Side-chain preferences of a minibinder against a bacterial cupin domain

A histidine on one of the target's β-strands lies beneath a phenylalanine of the starting binder, in a site that mixes hydrophobic side chains with acidic ones. The target is an (S)-ureidoglycine aminohydrolase cupin domain-containing protein from Gammaproteobacteria, and the binder is a three-helix design of 63 residues. Every complex described here is a model, and every binding outcome is a prediction from such models rather than a measurement.

Target sequence: MAQNIDSILNFAKLDTAIERYKLDTEKVLMGDPEQELQNHYSSDCEQFHAGVWQGDIGTWKVSYSEHEYCEILAGASKVTDKNGHSITVKTGDRFVIPAGFEGTWEVLDNCRKVYVIFESNAQ

Starting binder sequence: QKSLKEMKKMVRRILFIYKRGGIASGDDPSKEAEKLAEKLIEEFEKKFGVKSITIKEMRKILQ

A model of the two together, with the target as the first chain:
Amino acid sequence: MAQNIDSILNFAKLDTAIERYKLDTEKVLMGDPEQELQNHYSSDCEQFHAGVWQGDIGTWKVSYSEHEYCEILAGASKVTDKNGHSITVKTGDRFVIPAGFEGTWEVLDNCRKVYVIFESNAQ
Amino acid sequence: QKSLKEMKKMVRRILFIYKRGGIASGDDPSKEAEKLAEKLIEEFEKKFGVKSITIKEMRKILQ
């Protein structure tokens, strides 16, 4: 399909619904964190997604089948791998969590991020 | 048509929640996200006069 200027999505001008939900209790290690999500774009093939996420203080298990670019807009989080090694990410940080990463995500201060997700449909 | 654009927008929302209803989880949606997707499917069916639409049928709407 041909694309034009009207096809370009400016997050600031969209009326994307805010989705709110909690994680399954077996994934939660600490707290009772709620997820808040505005998924501004998904490609028709469902391999590419972009939006904004916010999480409440808590810690939960993560397992990434997708590559995820993250930019932290507010707050801070701590990401820990299965060997117990961690990084702390905070406002202004930009990073990629590659597919296959497993560990935990801890929100240290209500954390808001832009995400871009790629997950191949191919095996 | 305006109705098709609204239909596709709602379909994209449902499909994303159905596939990604747990941040940083690529396997299955959380139970709460799954219930939200089911509720949105019911709303879609009401709004557009569709009965028992499947995920595959929703994907066809995008194409």

The histidine is target H49, which binder F16 touches along with target L37 and N39. Nearby on the binder's first helix, K9, R12, R13 and R20 form salt bridges with the target's acids. The following loop and the start of the second helix add backbone hydrogen bonds, and the third helix reaches target D44 and E46. Each round mutates the parent, meaning the best binder so far, and is compared with it.

The first round, I23->L + E32->K, gives a predicted loss. In the parent, binder I23 rests against target Q35 and W53, while E32 lies along target K22 and hydrogen bonds to its backbone. The variant cannot be placed with confidence. A lysine beside K22 may be repelled, but the altered branching at position 23 could also contribute.

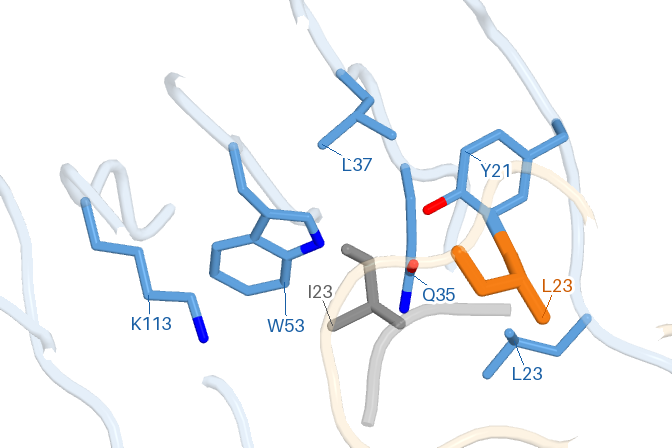
I23->L near target Q35 and W53, with the old side chain in gray, the new one in orange and target residues in blue. The close-ups each come from a single predicted structure, whose polar contacts are dashed; the text follows the consensus of the predictions, so the two can differ.

With L15->F + A24->L, predicted binding is reduced. Binder L15 only grazes target E46, whereas A24 fits against target V62 and Y64 and shares a backbone hydrogen bond with S63. Both replacements are larger and might crowd the interface, though the modeled complex is too uncertain to show this.

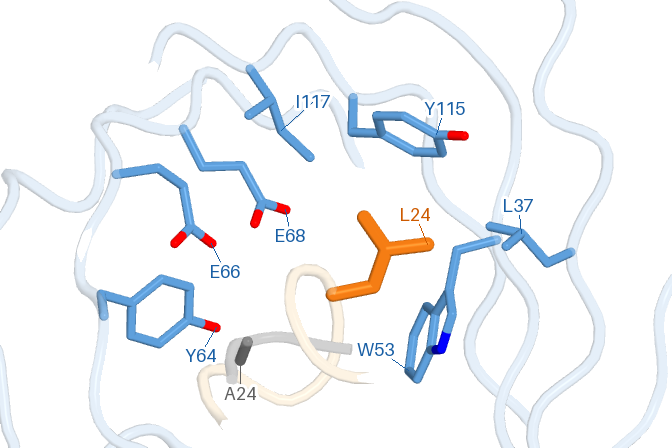
A24->L with target W53, Y64, E66 and neighboring residues.

R13->Q + I17->S produces a large predicted loss. Binder R13 covers target A17 and E19 and forms a salt bridge with the latter, which I17 also touches. No reliable pose emerges for the variant. Glutamine lacks the charge and serine the nonpolar bulk, so the pair plausibly weakens both ways of holding E19.

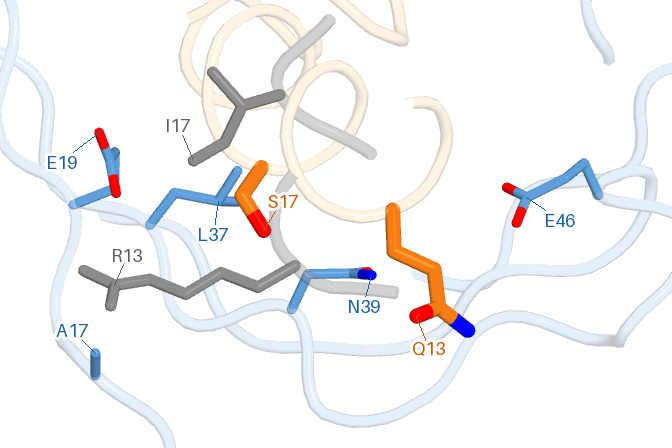
R13->Q + I17->S near target A17 and E19.

The G21->R + A24->H variant is a poorer predicted binder. Binder G21 just brushes target Y21, and arginine finds no lasting partner. H24 keeps the contacts with target V62 and Y64, reaches W60, W105 and K113, and hydrogen bonds to Y64, while binder K19 gains a hydrogen bond to target N121. The backbone bond from position 24 to S63 disappears, however. A disturbed loop may outweigh the added contacts.

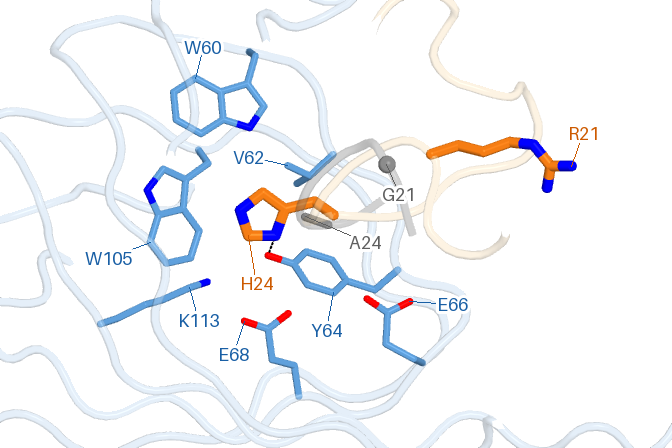
A24->H + G21->R with target W60, V62, Y64 and W105.

Predicted affinity is far lower after L15->E + F16->I, and the binder's placement becomes uncertain. Isoleucine probably cannot reproduce the broad ring with which binder F16 covers target L37, N39 and H49. Glutamate at position 15 also brings a like charge toward target E46, so either mutation could be responsible.

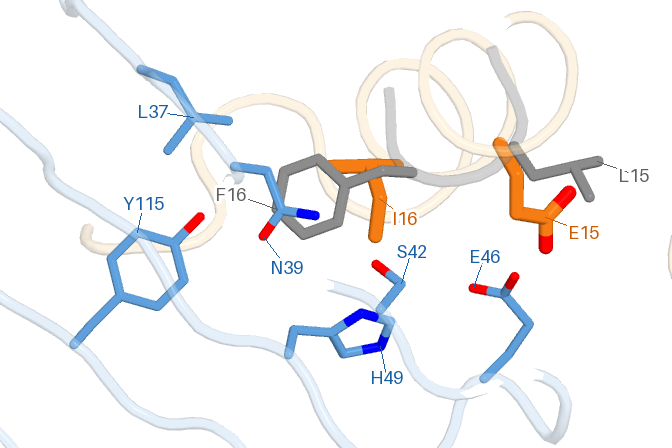
F16->I + L15->E near target L37, N39, E46 and H49.

For A24->E + S30->Y, predicted binding is sharply reduced. Binder S30 originally hydrogen bonds to the backbone of target K22 and touches L23, while A24 lies against target V62 and Y64. The variant has no dependable pose, but a carboxylate and a bulky ring may be hard to fit where small residues approach the target's backbone. The parent is still the starting design.

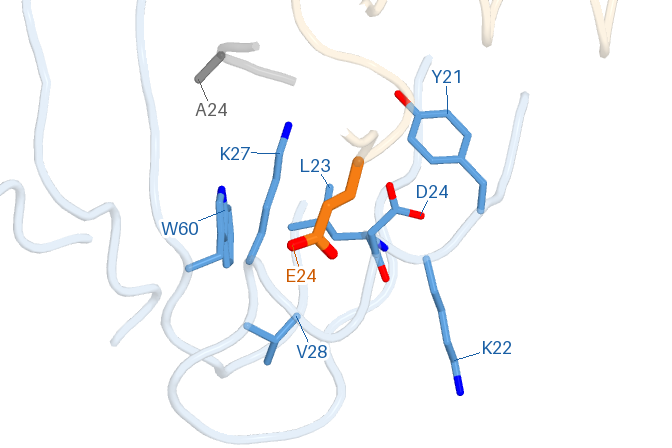
A24->E with target Y21, K22, L23 and D24, the variant overlaid on the parent's pose.

R20->Y + E32->S gives a predicted gain. Binder R20 forms salt bridges with target E66 and E119; tyrosine gives these up but still touches E66, hydrogen bonds to E119 and extends onto H49 and I117. S32 preserves the hydrogen bond to the target K22 backbone and adds contact with Y21. Binder F16 now also reaches target Y115 and I117. The paired rings seem to cover this partly hydrophobic surface more fully, although the serine may share the credit. Both mutations pass into the new parent.

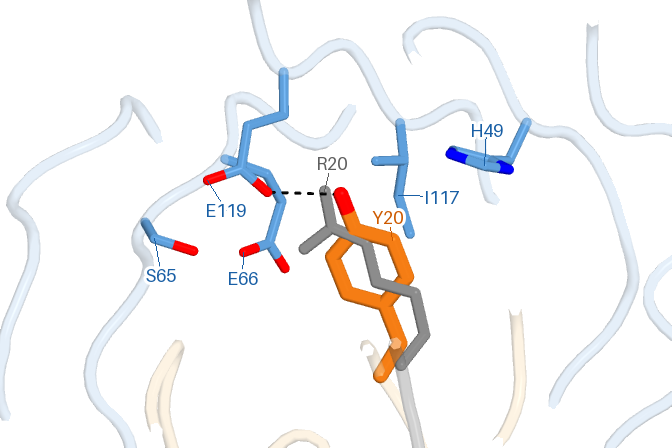
R20->Y among target H49, E66, I117 and E119.

After L40->F + R59->T, predicted affinity is lower. Binder F40 settles on target E19, which leucine hardly reaches, but the short, neutral T59 loses arginine's packing and salt bridge with target E46. Binder L62 picks up contact with E46, and the bridge from binder K9 to target D15 breaks. The new packing apparently does not make up for the lost charge pairs.

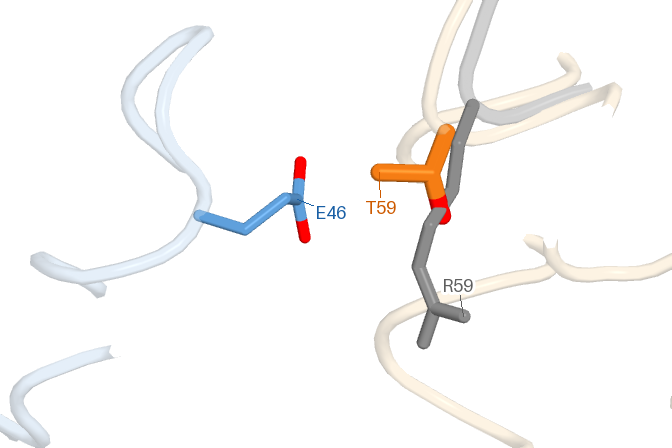
R59->T beside target E46.

S25->N + D27->E leaves predicted binding essentially unchanged. Binder N25 lies against target S63 and makes a backbone hydrogen bond with it, as binder G26 loses its own. E27 does not maintain the aspartate's salt bridge to target K27, suggesting that this bridge is dispensable or offset. The parent is retained.

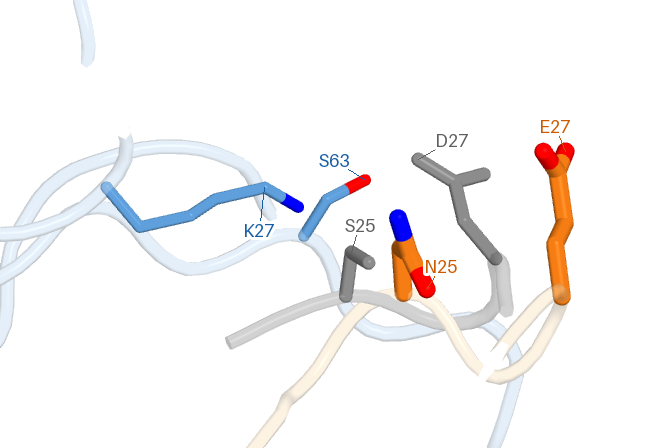
S25->N + D27->E near target K27 and S63.

The outcome of R13->K + I17->V is a predicted loss. Binder K13 keeps the salt bridge to target E19 but no longer touches A17, and the shorter V17 loses its hold on E19. Binder K31 gains a bridge to target E26 while K9 loses its bridge to D15. As with the glutamine and serine pair, reach appears to matter here, and keeping the charge is not enough.

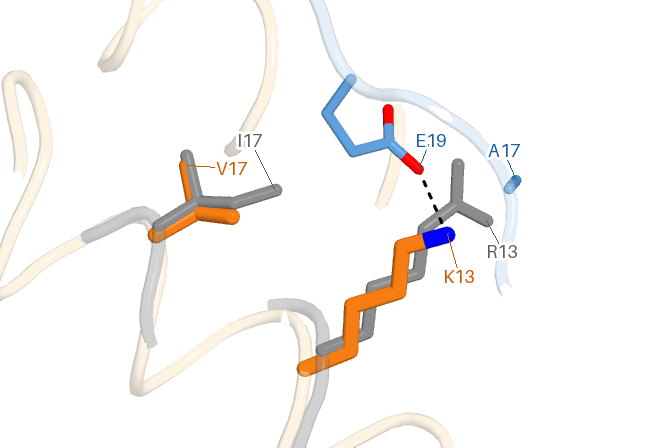
R13->K + I17->V beside target A17 and E19.

Predicted binding is improved by R12->K + S52->N. Binder K12 retains arginine's salt bridge to target D44 and now packs against S42 and D44, hydrogen bonding to the S42 backbone. Binder K8 also bridges to D44, and L62 gains contact with target E46. Position 52 has no stable target contact before or after, so the lysine's fit against this acidic loop is the likelier cause, though it is not tested alone. Both mutations are carried forward.

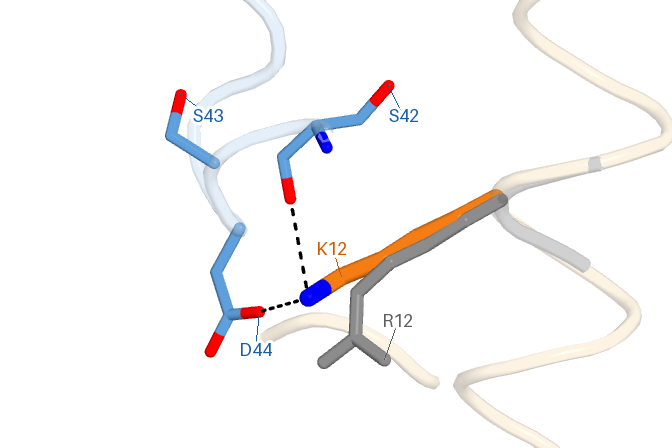
R12->K with target S42, S43 and D44.

I17->L + I23->G yields a better predicted binder. Binder L17 keeps the contact with target E19 and extends to Y21, while R13 stops packing on E19 but remains salt-bridged to it. By this stage binder I23 has no consistent target contact, and glycine only skims target Y21, L23 and Q35. Leucine's reach toward the aromatic ring may help, as may a less crowded loop. This variant becomes the parent.

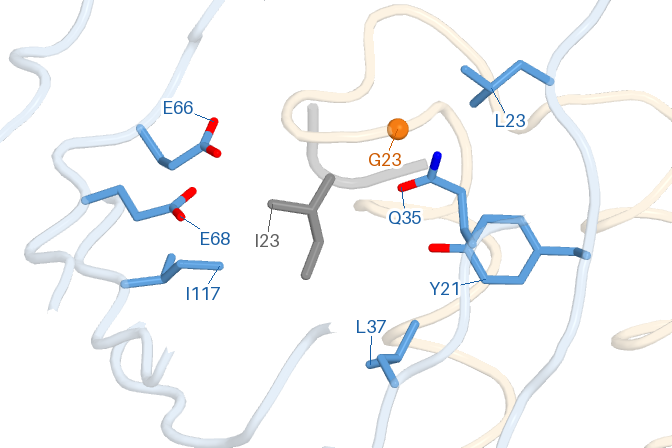
I23->G with target Y21, L23, Q35 and L37.

Q1->N + G49->N makes no appreciable difference to predicted affinity. Neither binder position, one at the N-terminus and one in a loop, engages the target before or after mutation. The parent stays in place.

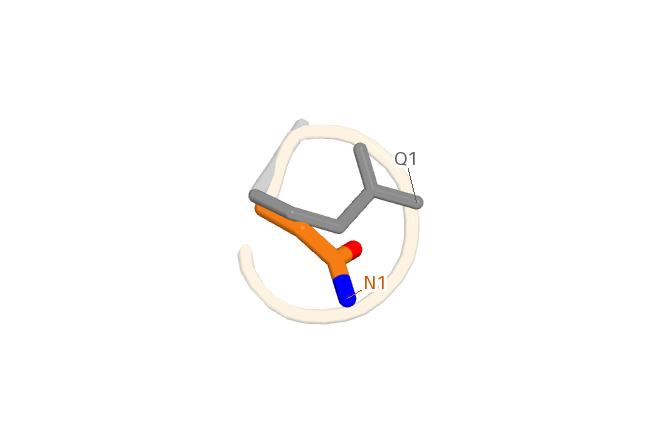
Q1->N, with no target residue close enough to be drawn.

With A24->P + S25->A, predicted binding holds level. In this parent, binder A24 touches only target Y64, and proline adds V62 and S63. Position 25 trades packing on target S63 and Y64 for a backbone hydrogen bond to E66, and binder G26 regains its backbone bond with S63. Compact proline seems easier to accommodate than the larger residues tried at position 24, but the pair is not adopted.

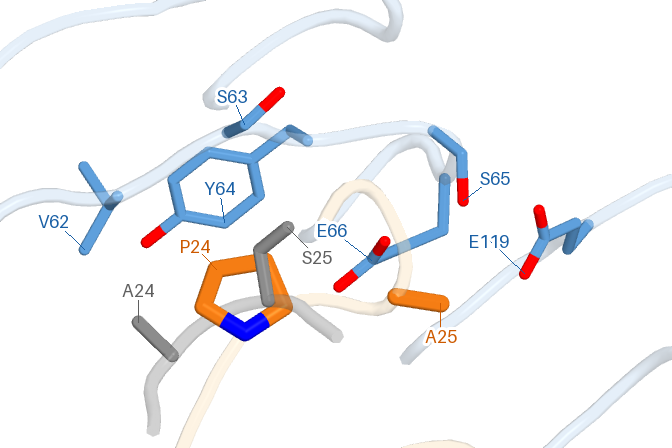
A24->P + S25->A along target V62, S63, Y64 and E66.

Predicted affinity stays about the same for V11->A + Y18->L. Both positions belong to the binder's first helix but make no persistent target contact in either form. Packing on target E19 shifts from binder L17 to R13, apparently an even exchange, and the parent is kept.

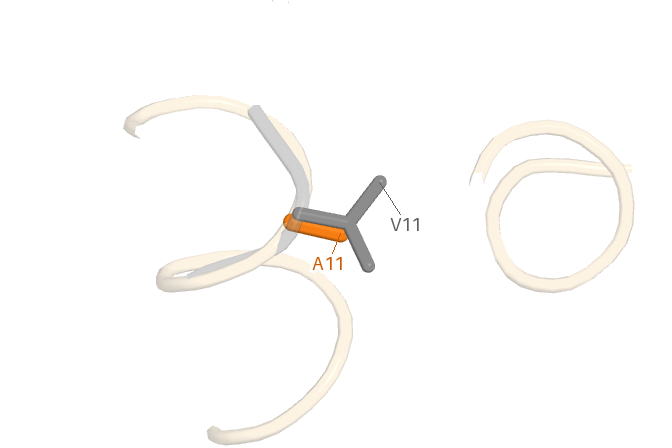
V11->A, shown without target residues because none lies near enough.

S25->A + E45->D brings neither a predicted gain nor a loss. Binder A25 rests on target V62 and S63, where serine rests on S63 and Y64, and binder position 45 stays out of the interface. The serine hydroxyl therefore seems unnecessary. The parent does not change.

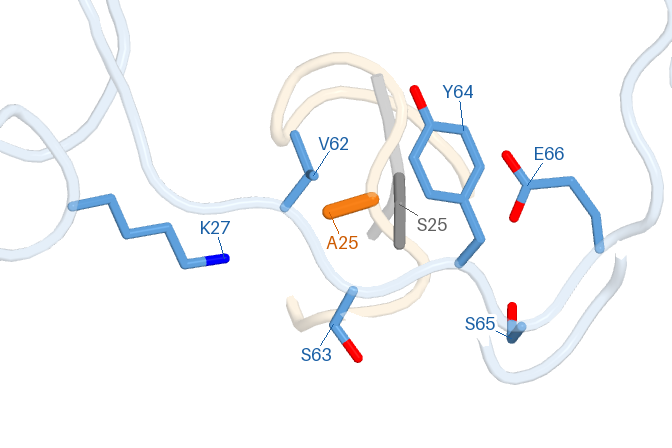
S25->A near target V62, S63 and Y64.

A24->P + E38->K likewise leaves predicted binding unchanged. Binder P24 again spans target V62, S63 and Y64, and G26 again bonds to the S63 backbone. The charge reversal at binder position 38 creates no target contact. The contacts do not explain why the closer loop fit brings no benefit, and neither mutation is retained.

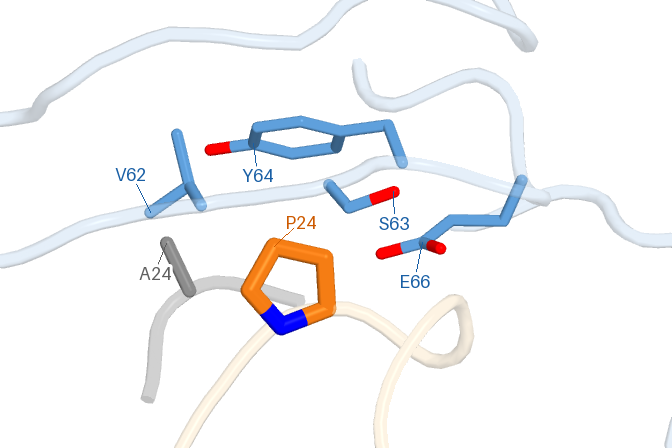
A24->P against target V62, S63 and Y64, with the parent binder overlaid on the variant's pose.

L17->E + L36->F results in a large predicted loss. In the parent, binder L17 covers target E19 and Y21, and L36 also leans on E19. The variant cannot be positioned reliably. Glutamate probably replaces useful hydrophobic contact with repulsion from E19, although the larger ring at position 36 could also crowd the site.

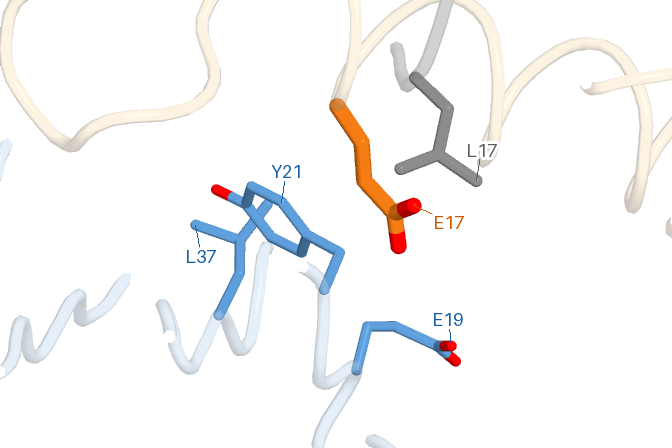
L17->E near target E19, Y21 and L37.

The best design overall comes from the twelfth round and carries R12->K + I17->L + R20->Y + I23->G + E32->S + S52->N. It is a far better predicted binder than the starting design, and its interface is modeled with confidence.

Final binder sequence: QKSLKEMKKMVKRILFLYKYGGGASGDDPSKSAEKLAEKLIEEFEKKFGVKNITIKEMRKILQ

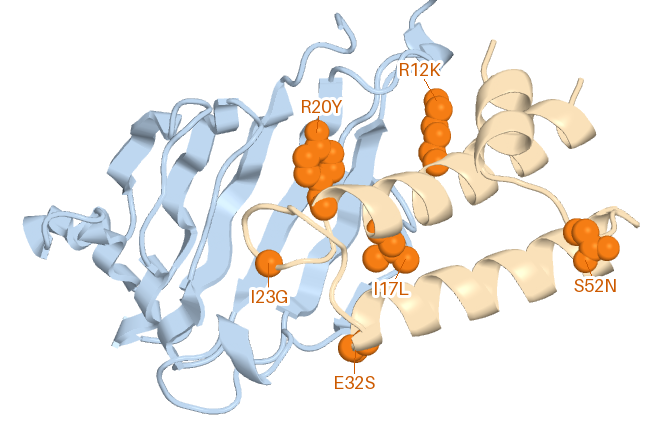
The whole final complex, with the target in pale blue, the binder in pale orange and side chains that differ from the start as orange spheres.

Because the mutations come in pairs, individual preferences remain inferences. The predictions favor an aromatic center, with binder F16 over target L37, N39, H49, Y115 and I117, and binder Y20 beside it, hydrogen bonding to target E119. Position 17 appears to need a hydrophobic side chain long enough to span target E19 and Y21, as leucine does. Around this center they favor positive charges: binder K8 and K12 for target D44, K9 for D15, R13 for E19 and R59 for E46.

Along the binder's loop and the start of its second helix, the predictions favor compact residues: glycine at 23, alanine or proline at 24, serine or alanine at 25, and serines at 30 and 32 that hydrogen bond to the target K22 backbone. They argue against acids facing target E19 or E46, a small or polar residue at 17, removal of the ring at 16, loss of arginine at 13 or 59, and large side chains at 24.